A tryptophan, the only one at the site, sits on a β-strand of the tRNA threonylcarbamoyladenosine biosynthesis protein TsaE. The surface it belongs to also includes an exposed strand edge, a long loop bearing a proline and a phenylalanine, and an acidic helix. A minibinder of 65 residues was varied against this surface. The structures and outcomes described here were all computed, and no measurement of affinity supports them.

Target sequence: MPRFETALHFPDAEATAAFGRRLASLLAPGDVVLLSGPIGAGKSHLARACIAARLEVEGRVEDIPSPTFTLVQVYEVAGCEIWHADLYRLTHSDELVELGLEDAFASAICLIEWPDRLGDLAPAGALSIALSAAPDDSRTARLSSDDPRWAARLDGGTP

Starting binder sequence: HHKKKKVIITLKMKRASKGLPSPGIIRFIVLLDGETEEEYEKELEEKIKKIKKNWKNIDEITVEE

In the starting model, the binder's second strand paired with the target's strand edge, with backbone hydrogen bonds from binder Ile25, Arg27 and Ile29 to target Glu76, Val74 and Val72, respectively. The binder's helix lay against the long loop, and lysines near its amino terminus reached the acidic helix. Every substitution was made in the binder, and each design was compared with its parent, the best design up to that point.

The first design was K6R+I26W. Lys6, on the first strand, had hydrogen-bonded to the backbone of target Glu98, and Ile26, on the pairing strand, had rested on target Tyr75. The design ranked far lower than the parent. Arg6 kept the hydrogen bond and Trp26 reached target Glu62 and Ile64 as well as Tyr75, but binder Ile25 lost its backbone bond to target Glu76. The bulky indole may have disturbed the pairing, although the two substitutions were not separated.

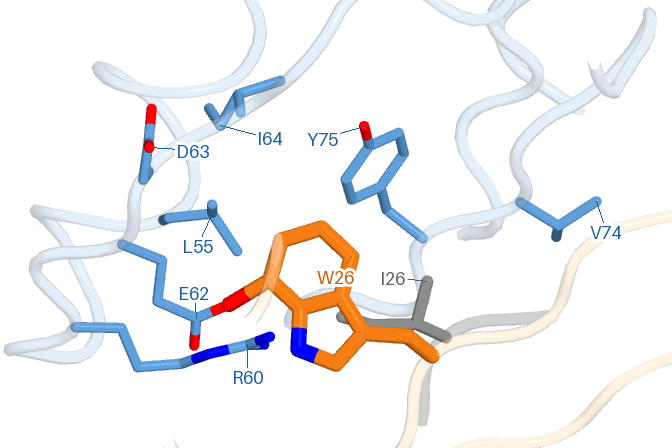
I26W, with the old side chain in gray, the new one in orange and target residues, including Glu62, Ile64 and Tyr75, in blue. The close-ups each come from a single predicted structure, whose polar contacts are dashed; the text follows the consensus of the predictions, so the two can differ.

D59L replaced an aspartate on the third strand that had no lasting contact with the target. It was predicted to be tolerated. The leucine found no partner either, which probably explains why removing the charge made no difference.

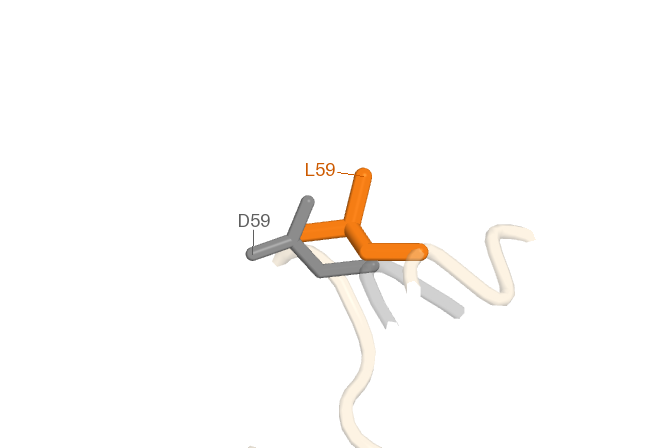
D59L, with no target residue near enough to be drawn.

R27F+L31Y altered the pairing strand twice. Arg27 had lain against target Val74 and formed a salt bridge with Glu81, while Leu31 had nestled among target Leu71, Glu95 and Leu99. The pair was predicted to be severely damaging. The binder could no longer be placed reliably, so no new contacts could be read. Loss of the salt bridge and crowding by the tyrosine were both plausible causes.

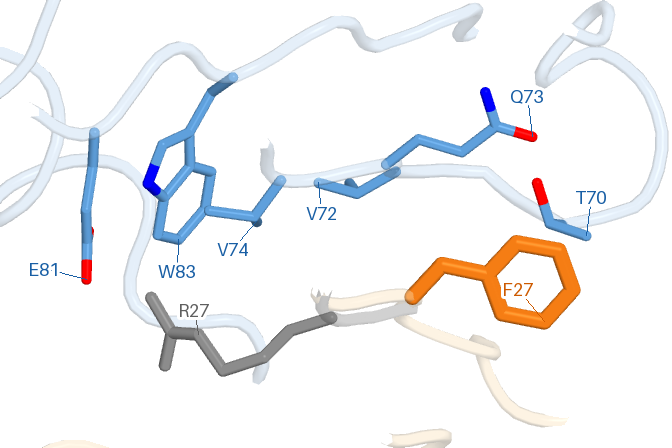
R27F, shown with target residues including Val74, Glu81 and Trp83.

In K4I+I26V, the loop residue Lys4 had supplied a hydrogen bond to target Thr91 and a salt bridge to Glu95, and Ile26 had touched target Tyr75. The design ranked level with the parent. Ile4 only grazed target Asp94 and Glu95, while Val26 stayed on Tyr75. Binder Ile29 gained target Val74, and Leu31 exchanged target Leu71 for Glu98. The lysine's polar bonds may have been worth little, as is common where water competes for them, or the repacking may have offset their loss.

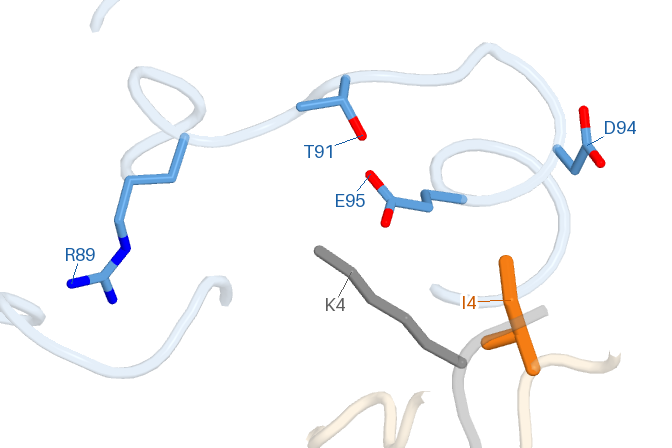
K4I beside target Arg89, Thr91, Asp94 and Glu95.

V30Q+W55L changed a strand valine that had touched target Thr70 and a loop tryptophan that had lain against target Pro65 and Tyr75. The modelled interaction got weaker. Neither new residue held a steady contact, and the binder shifted, parting Ile29 from target Leu99 and Asn54 from target Pro65, and breaking the backbone bond of Ile25. Lost nonpolar packing probably let it slip, but either substitution could have been responsible.

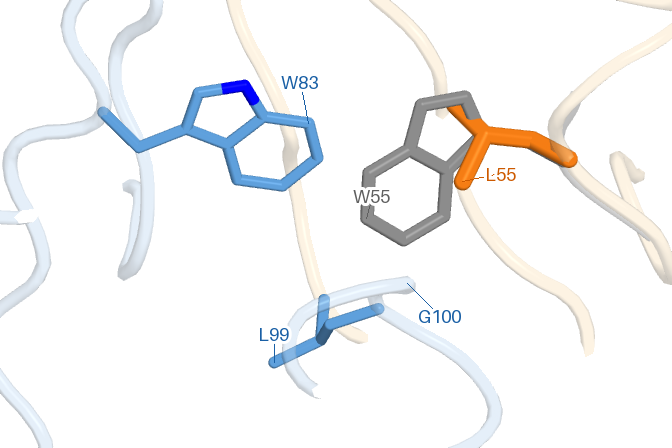
W55L, with the old binder laid onto the new pose and target Trp83, Leu99 and Gly100 drawn.

N54K lengthened a helix residue that had leaned on target Pro65. The prediction was essentially unchanged. Lys54 met the same proline, its methylene groups presumably serving as well as the asparagine had.

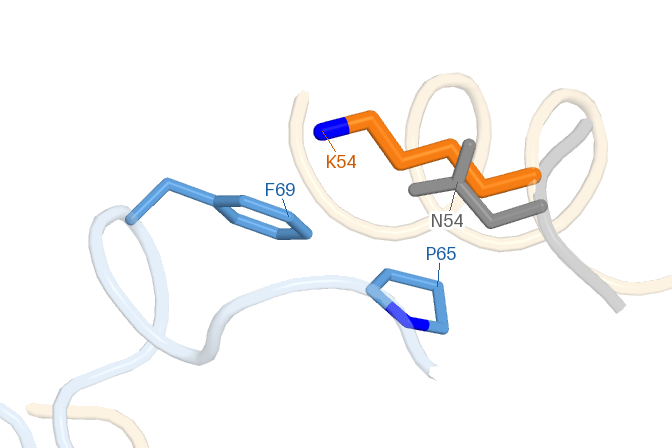
N54K near target Pro65 and Phe69.

L31N put an amide in place of the leucine that had sat among target Leu71, Glu95 and Leu99. This single substitution was predicted to weaken binding greatly, and the model yielded no trustworthy arrangement of the complex. Asparagine is close to leucine in size, so polarity was the likely problem: an amide is costly to strip of water against a largely nonpolar patch. The earlier design containing Tyr31 was also consistent with a preference for an aliphatic residue here.

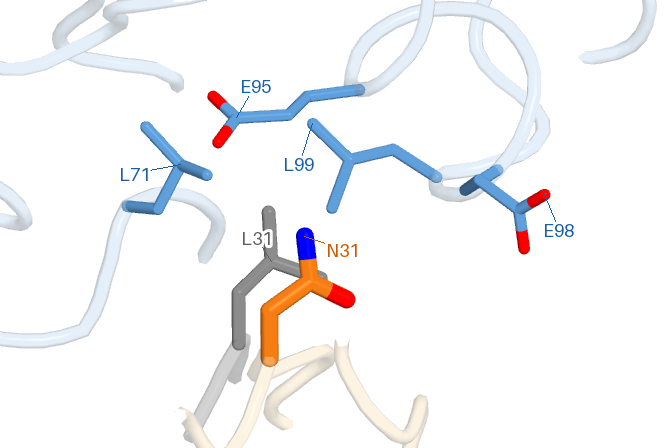
L31N among target Leu71, Glu95, Glu98 and Leu99.

I26V, now on its own, trimmed a carbon from the side chain resting on target Tyr75. It came out even with the parent. Valine still reached the ring, suggesting that the extra carbon had contributed little.

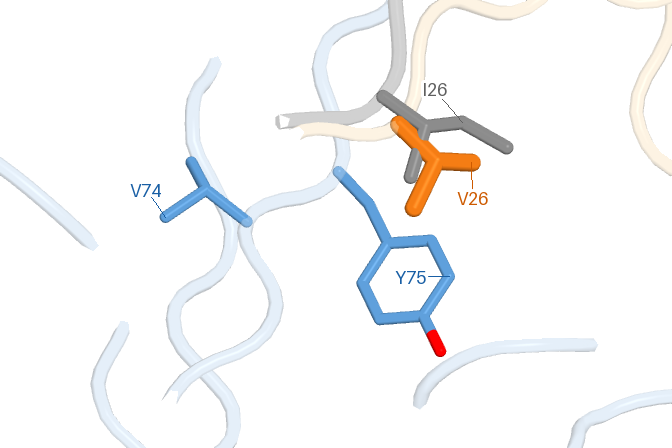
I26V next to target Val74 and Tyr75.

I25T+I26V combined that trimming beside target Tyr75 with a change at Ile25, which had both packed against target Glu76 and bonded to its backbone. The combination was predicted to be tolerated. Val26 remained on Tyr75, whereas Thr25 only brushed target Arg60, Val74, Tyr75 and Glu76. This end of the pairing could apparently loosen at little cost, so loss of the same backbone bond was unlikely to explain the earlier setbacks by itself.

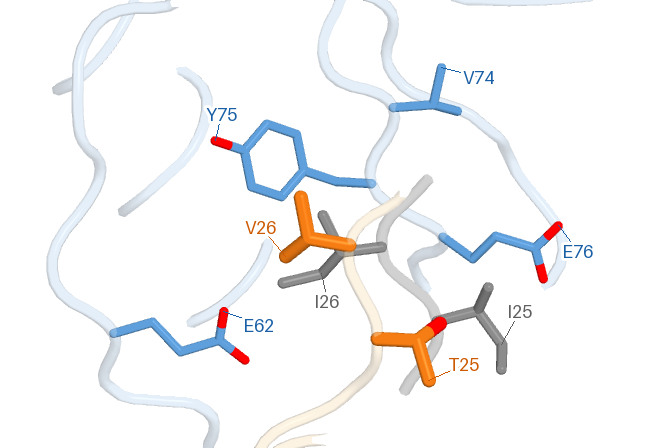
I25T+I26V with target Glu62, Val74, Tyr75 and Glu76.

K50Y, still made on the starting sequence, replaced a helix lysine that had made only glancing contact with target Phe69. It was predicted to strengthen binding, and this design became the parent. Tyr50 packed against target Phe69 and Thr70. Binder Trp55 left target Tyr75 for Asp63 and Gln73, gaining a hydrogen bond to the Asp63 backbone, while Val30 lost touch with Thr70. An aromatic ring probably covered the target's phenylalanine better than a flexible, charged chain, and the resettled tryptophan may have helped.

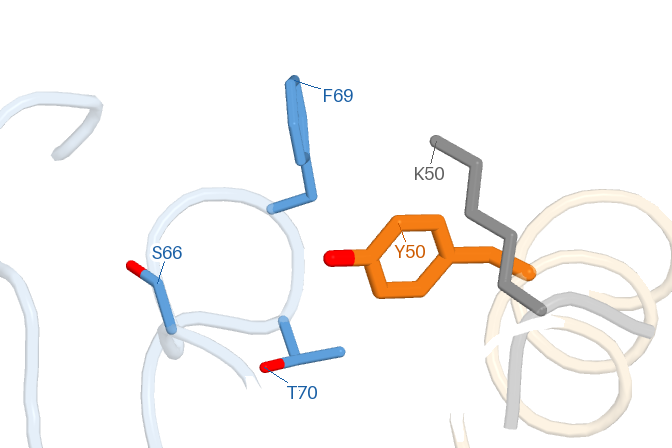
K50Y facing target Ser66, Phe69 and Thr70.

F28V+N54K changed the phenylalanine in the middle of the pairing strand, which had touched target Thr70 and Gln73, along with the asparagine on target Pro65. The design came out ahead in the prediction, and both substitutions joined Tyr50 in the new parent. Val28 and Lys54 kept their predecessors' partners; binder Val30 regained target Thr70, and Ile29 lost target Leu99. Since N54K alone had been neutral, F28V was the likelier source of the gain, though that comparison involved a different parent. Valine favors strand conformations and may have fitted the space more easily.

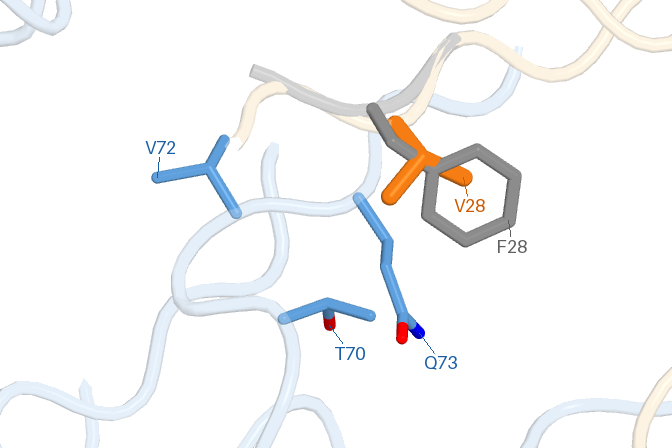
F28V opposite target Thr70, Val72 and Gln73.

V28Y returned a ring to the position where valine had been touching target Thr70 and Gln73. It ranked lower. Tyr28 kept those partners, and some starting contacts reappeared, including that of binder Trp55 with target Tyr75. However, binder Lys47 and Trp55 lost their hydrogen bonds to the backbones of target Phe69 and Asp63, and Met13 left target Glu62. Like phenylalanine, tyrosine may have been too large to let its neighbors settle against the long loop.

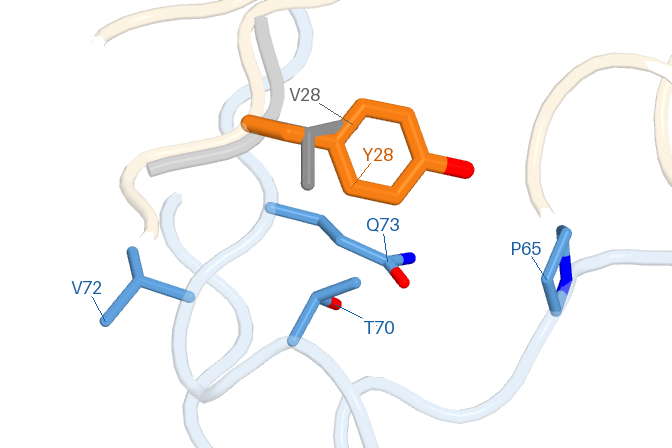
V28Y with target Pro65, Thr70, Val72 and Gln73.

A16S added a hydroxyl to a loop alanine that had no steady partner on the target. The modelled interaction stayed about as strong. Ser16 likewise made no lasting contact, and presumably faced solvent.

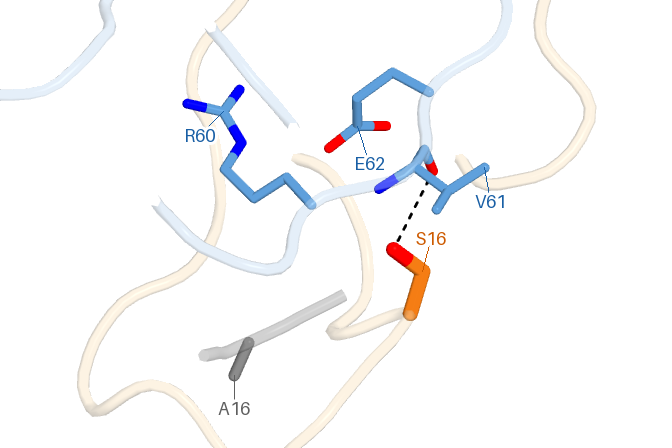
A16S near target Arg60, Val61 and Glu62, with the old binder laid onto the new pose.

S17N changed the next loop residue, which had also been free of stable target contacts. The design ranked alongside the parent. Asn17 did form a hydrogen bond to the backbone of target Gly59, but such a bond at the rim may do little more than replace one to water.

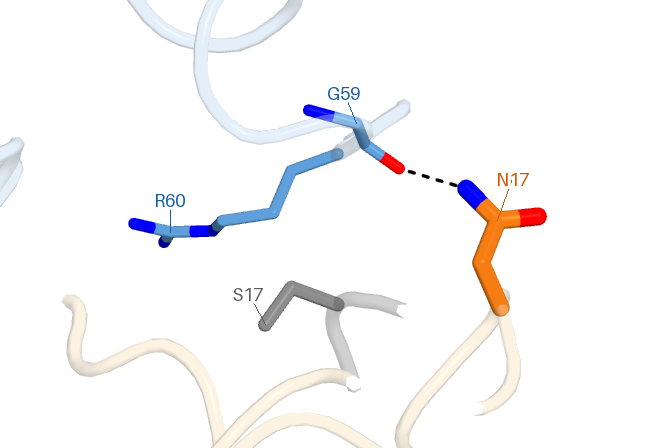
S17N near target Gly59 and Arg60, with the old binder superimposed on the new pose.

S17N+N57R paired the change at that unengaged serine with one at Asn57, a loop residue that had skimmed target Asp63. Predicted binding remained about the same. This time Asn17 held no contact, while Arg57 formed a salt bridge with target Glu62. The cost of desolvating and ordering a long side chain may have cancelled the attraction.

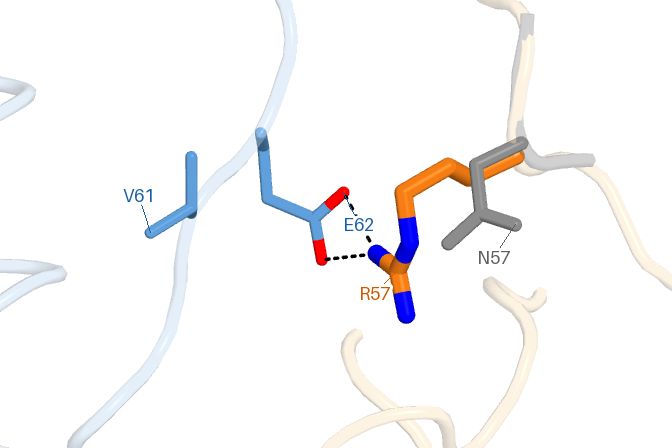
N57R beside target Val61 and Glu62.

R15Y+I25Y replaced a loop arginine with no regular target contact and the isoleucine lying against target Glu76. Both tyrosines together were predicted to be tolerated. Tyr15 stayed unengaged, and Tyr25 kept the backbone bond to Glu76 without the packing. As with threonine, the identity of side chain 25 seemed to matter little.

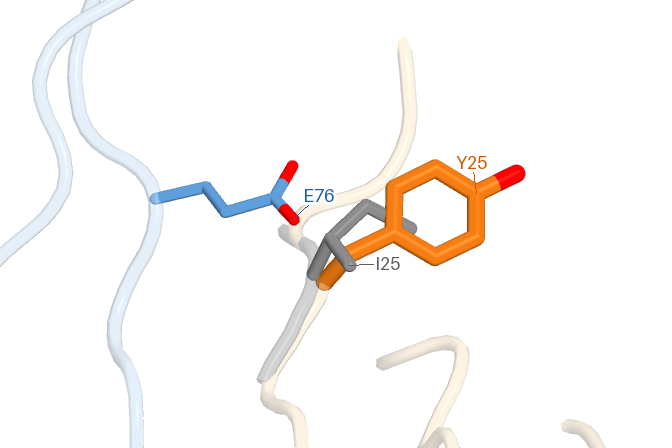
I25Y next to target Glu76.

W55D removed the indole of a residue that had lain against target Asp63, Pro65 and Gln73 and hydrogen-bonded to the Asp63 backbone. The design came out far behind in the prediction. Asp55 touched only Asp63. Binder Lys56 lost its own backbone hydrogen bond to that residue, and Tyr50 and Lys6 lost packing against target Thr70 and Glu98, although Ile29 gained target Val74. A small carboxylate probably could not replace the broad ring and may have been repelled by the acidic loop. The earlier design with leucine here had also fallen behind, hinting that hydrophobicity alone was insufficient.

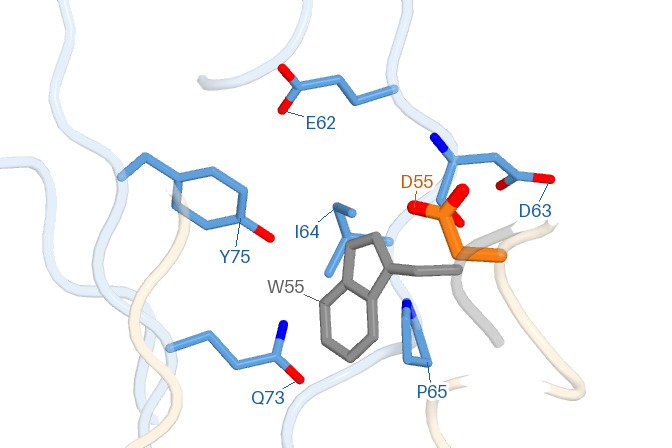
W55D amid target residues including Asp63, Pro65, Gln73 and Tyr75.

G24E gave a side chain to the glycine just before the pairing strand, which had lightly touched target Arg60 and Glu62. It was predicted to be damaging. Glu24 found no steady partner. Binder Pro23 gained target Leu55, but Met13 lost target Glu62 and Trp55 lost its hold on target Asp63. The loop may have needed glycine's conformational freedom, or the new charge may have repelled Glu62.

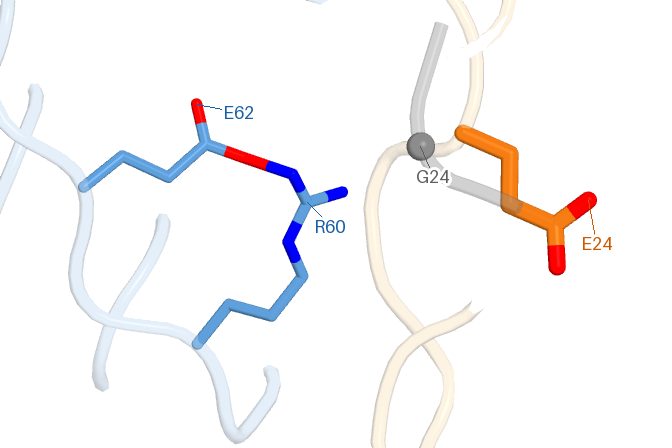
G24E with target Arg60 and Glu62.

V28P+Y50E replaced the valine on target Thr70 and Gln73 and the tyrosine on target Phe69 and Thr70. The modelled interaction got weaker. Pro28 retained only Thr70, and Glu50 only Phe69. Binder Ile29 gained target Val74 and Leu99, while Lys6 and Leu31 lost packing against target Glu98 and Leu71. Proline fits strands poorly and glutamate is a poor cover for a phenyl ring, so either or both could have contributed.

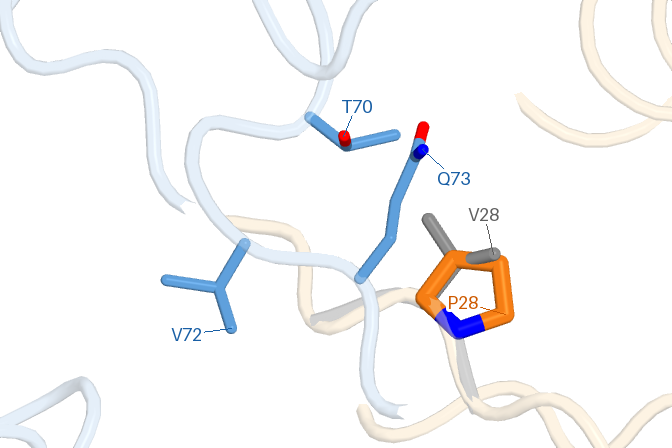
V28P opposite target Thr70, Val72 and Gln73.

The best design overall carried F28V+K50Y+N54K. It ranked far higher than the starting binder, and its interface was modelled with confidence.

Final binder sequence: HHKKKKVIITLKMKRASKGLPSPGIIRVIVLLDGETEEEYEKELEEKIKYIKKKWKNIDEITVEE

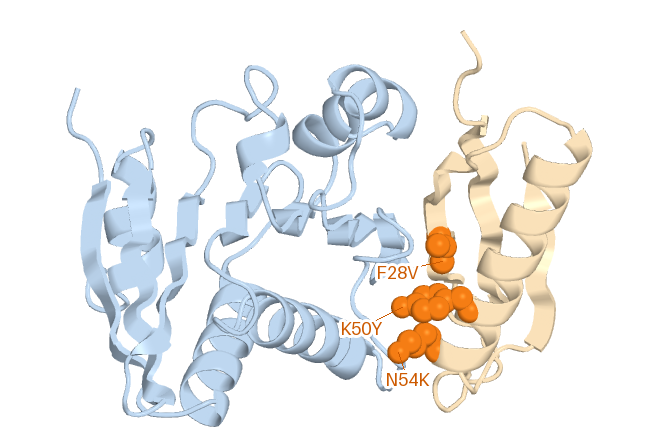
The whole final complex, with the target in pale blue, the binder in pale orange and the side chains that differ from the start as orange spheres.

The predictions favored a binder that paired a strand, residues 25 to 31, with target Val72 to Glu76 and carried mostly compact nonpolar side chains along it. Isoleucine or valine suited position 26 on target Tyr75, valine suited position 28 on Thr70 and Gln73, and leucine suited position 31 among Leu71, Glu95 and Leu99. The best model also kept binder Ile29 on target Val72 and Trp83, and Arg27 in salt bridges with target Glu76 and Glu81, though neither was tested alone. Against the target's long loop, the predictions favored aromatic rings: Tyr50 on target Phe69 and Thr70, and Trp55 on target Asp63, Pro65 and Gln73.

Binder positions 4, 15, 16, 17, 25, 54, 57 and 59 accepted the substitutions tried, and added polar bonds at the rim brought no predicted benefit. The clearest things to avoid were a polar residue at 31, a small acidic one at 55, a large ring at 28 and glutamate in place of Gly24. On the less certain evidence of paired substitutions, the predictions also disfavored bulky rings at 26, 27 and 31, glutamine at 30, proline at 28 and an acid at 50.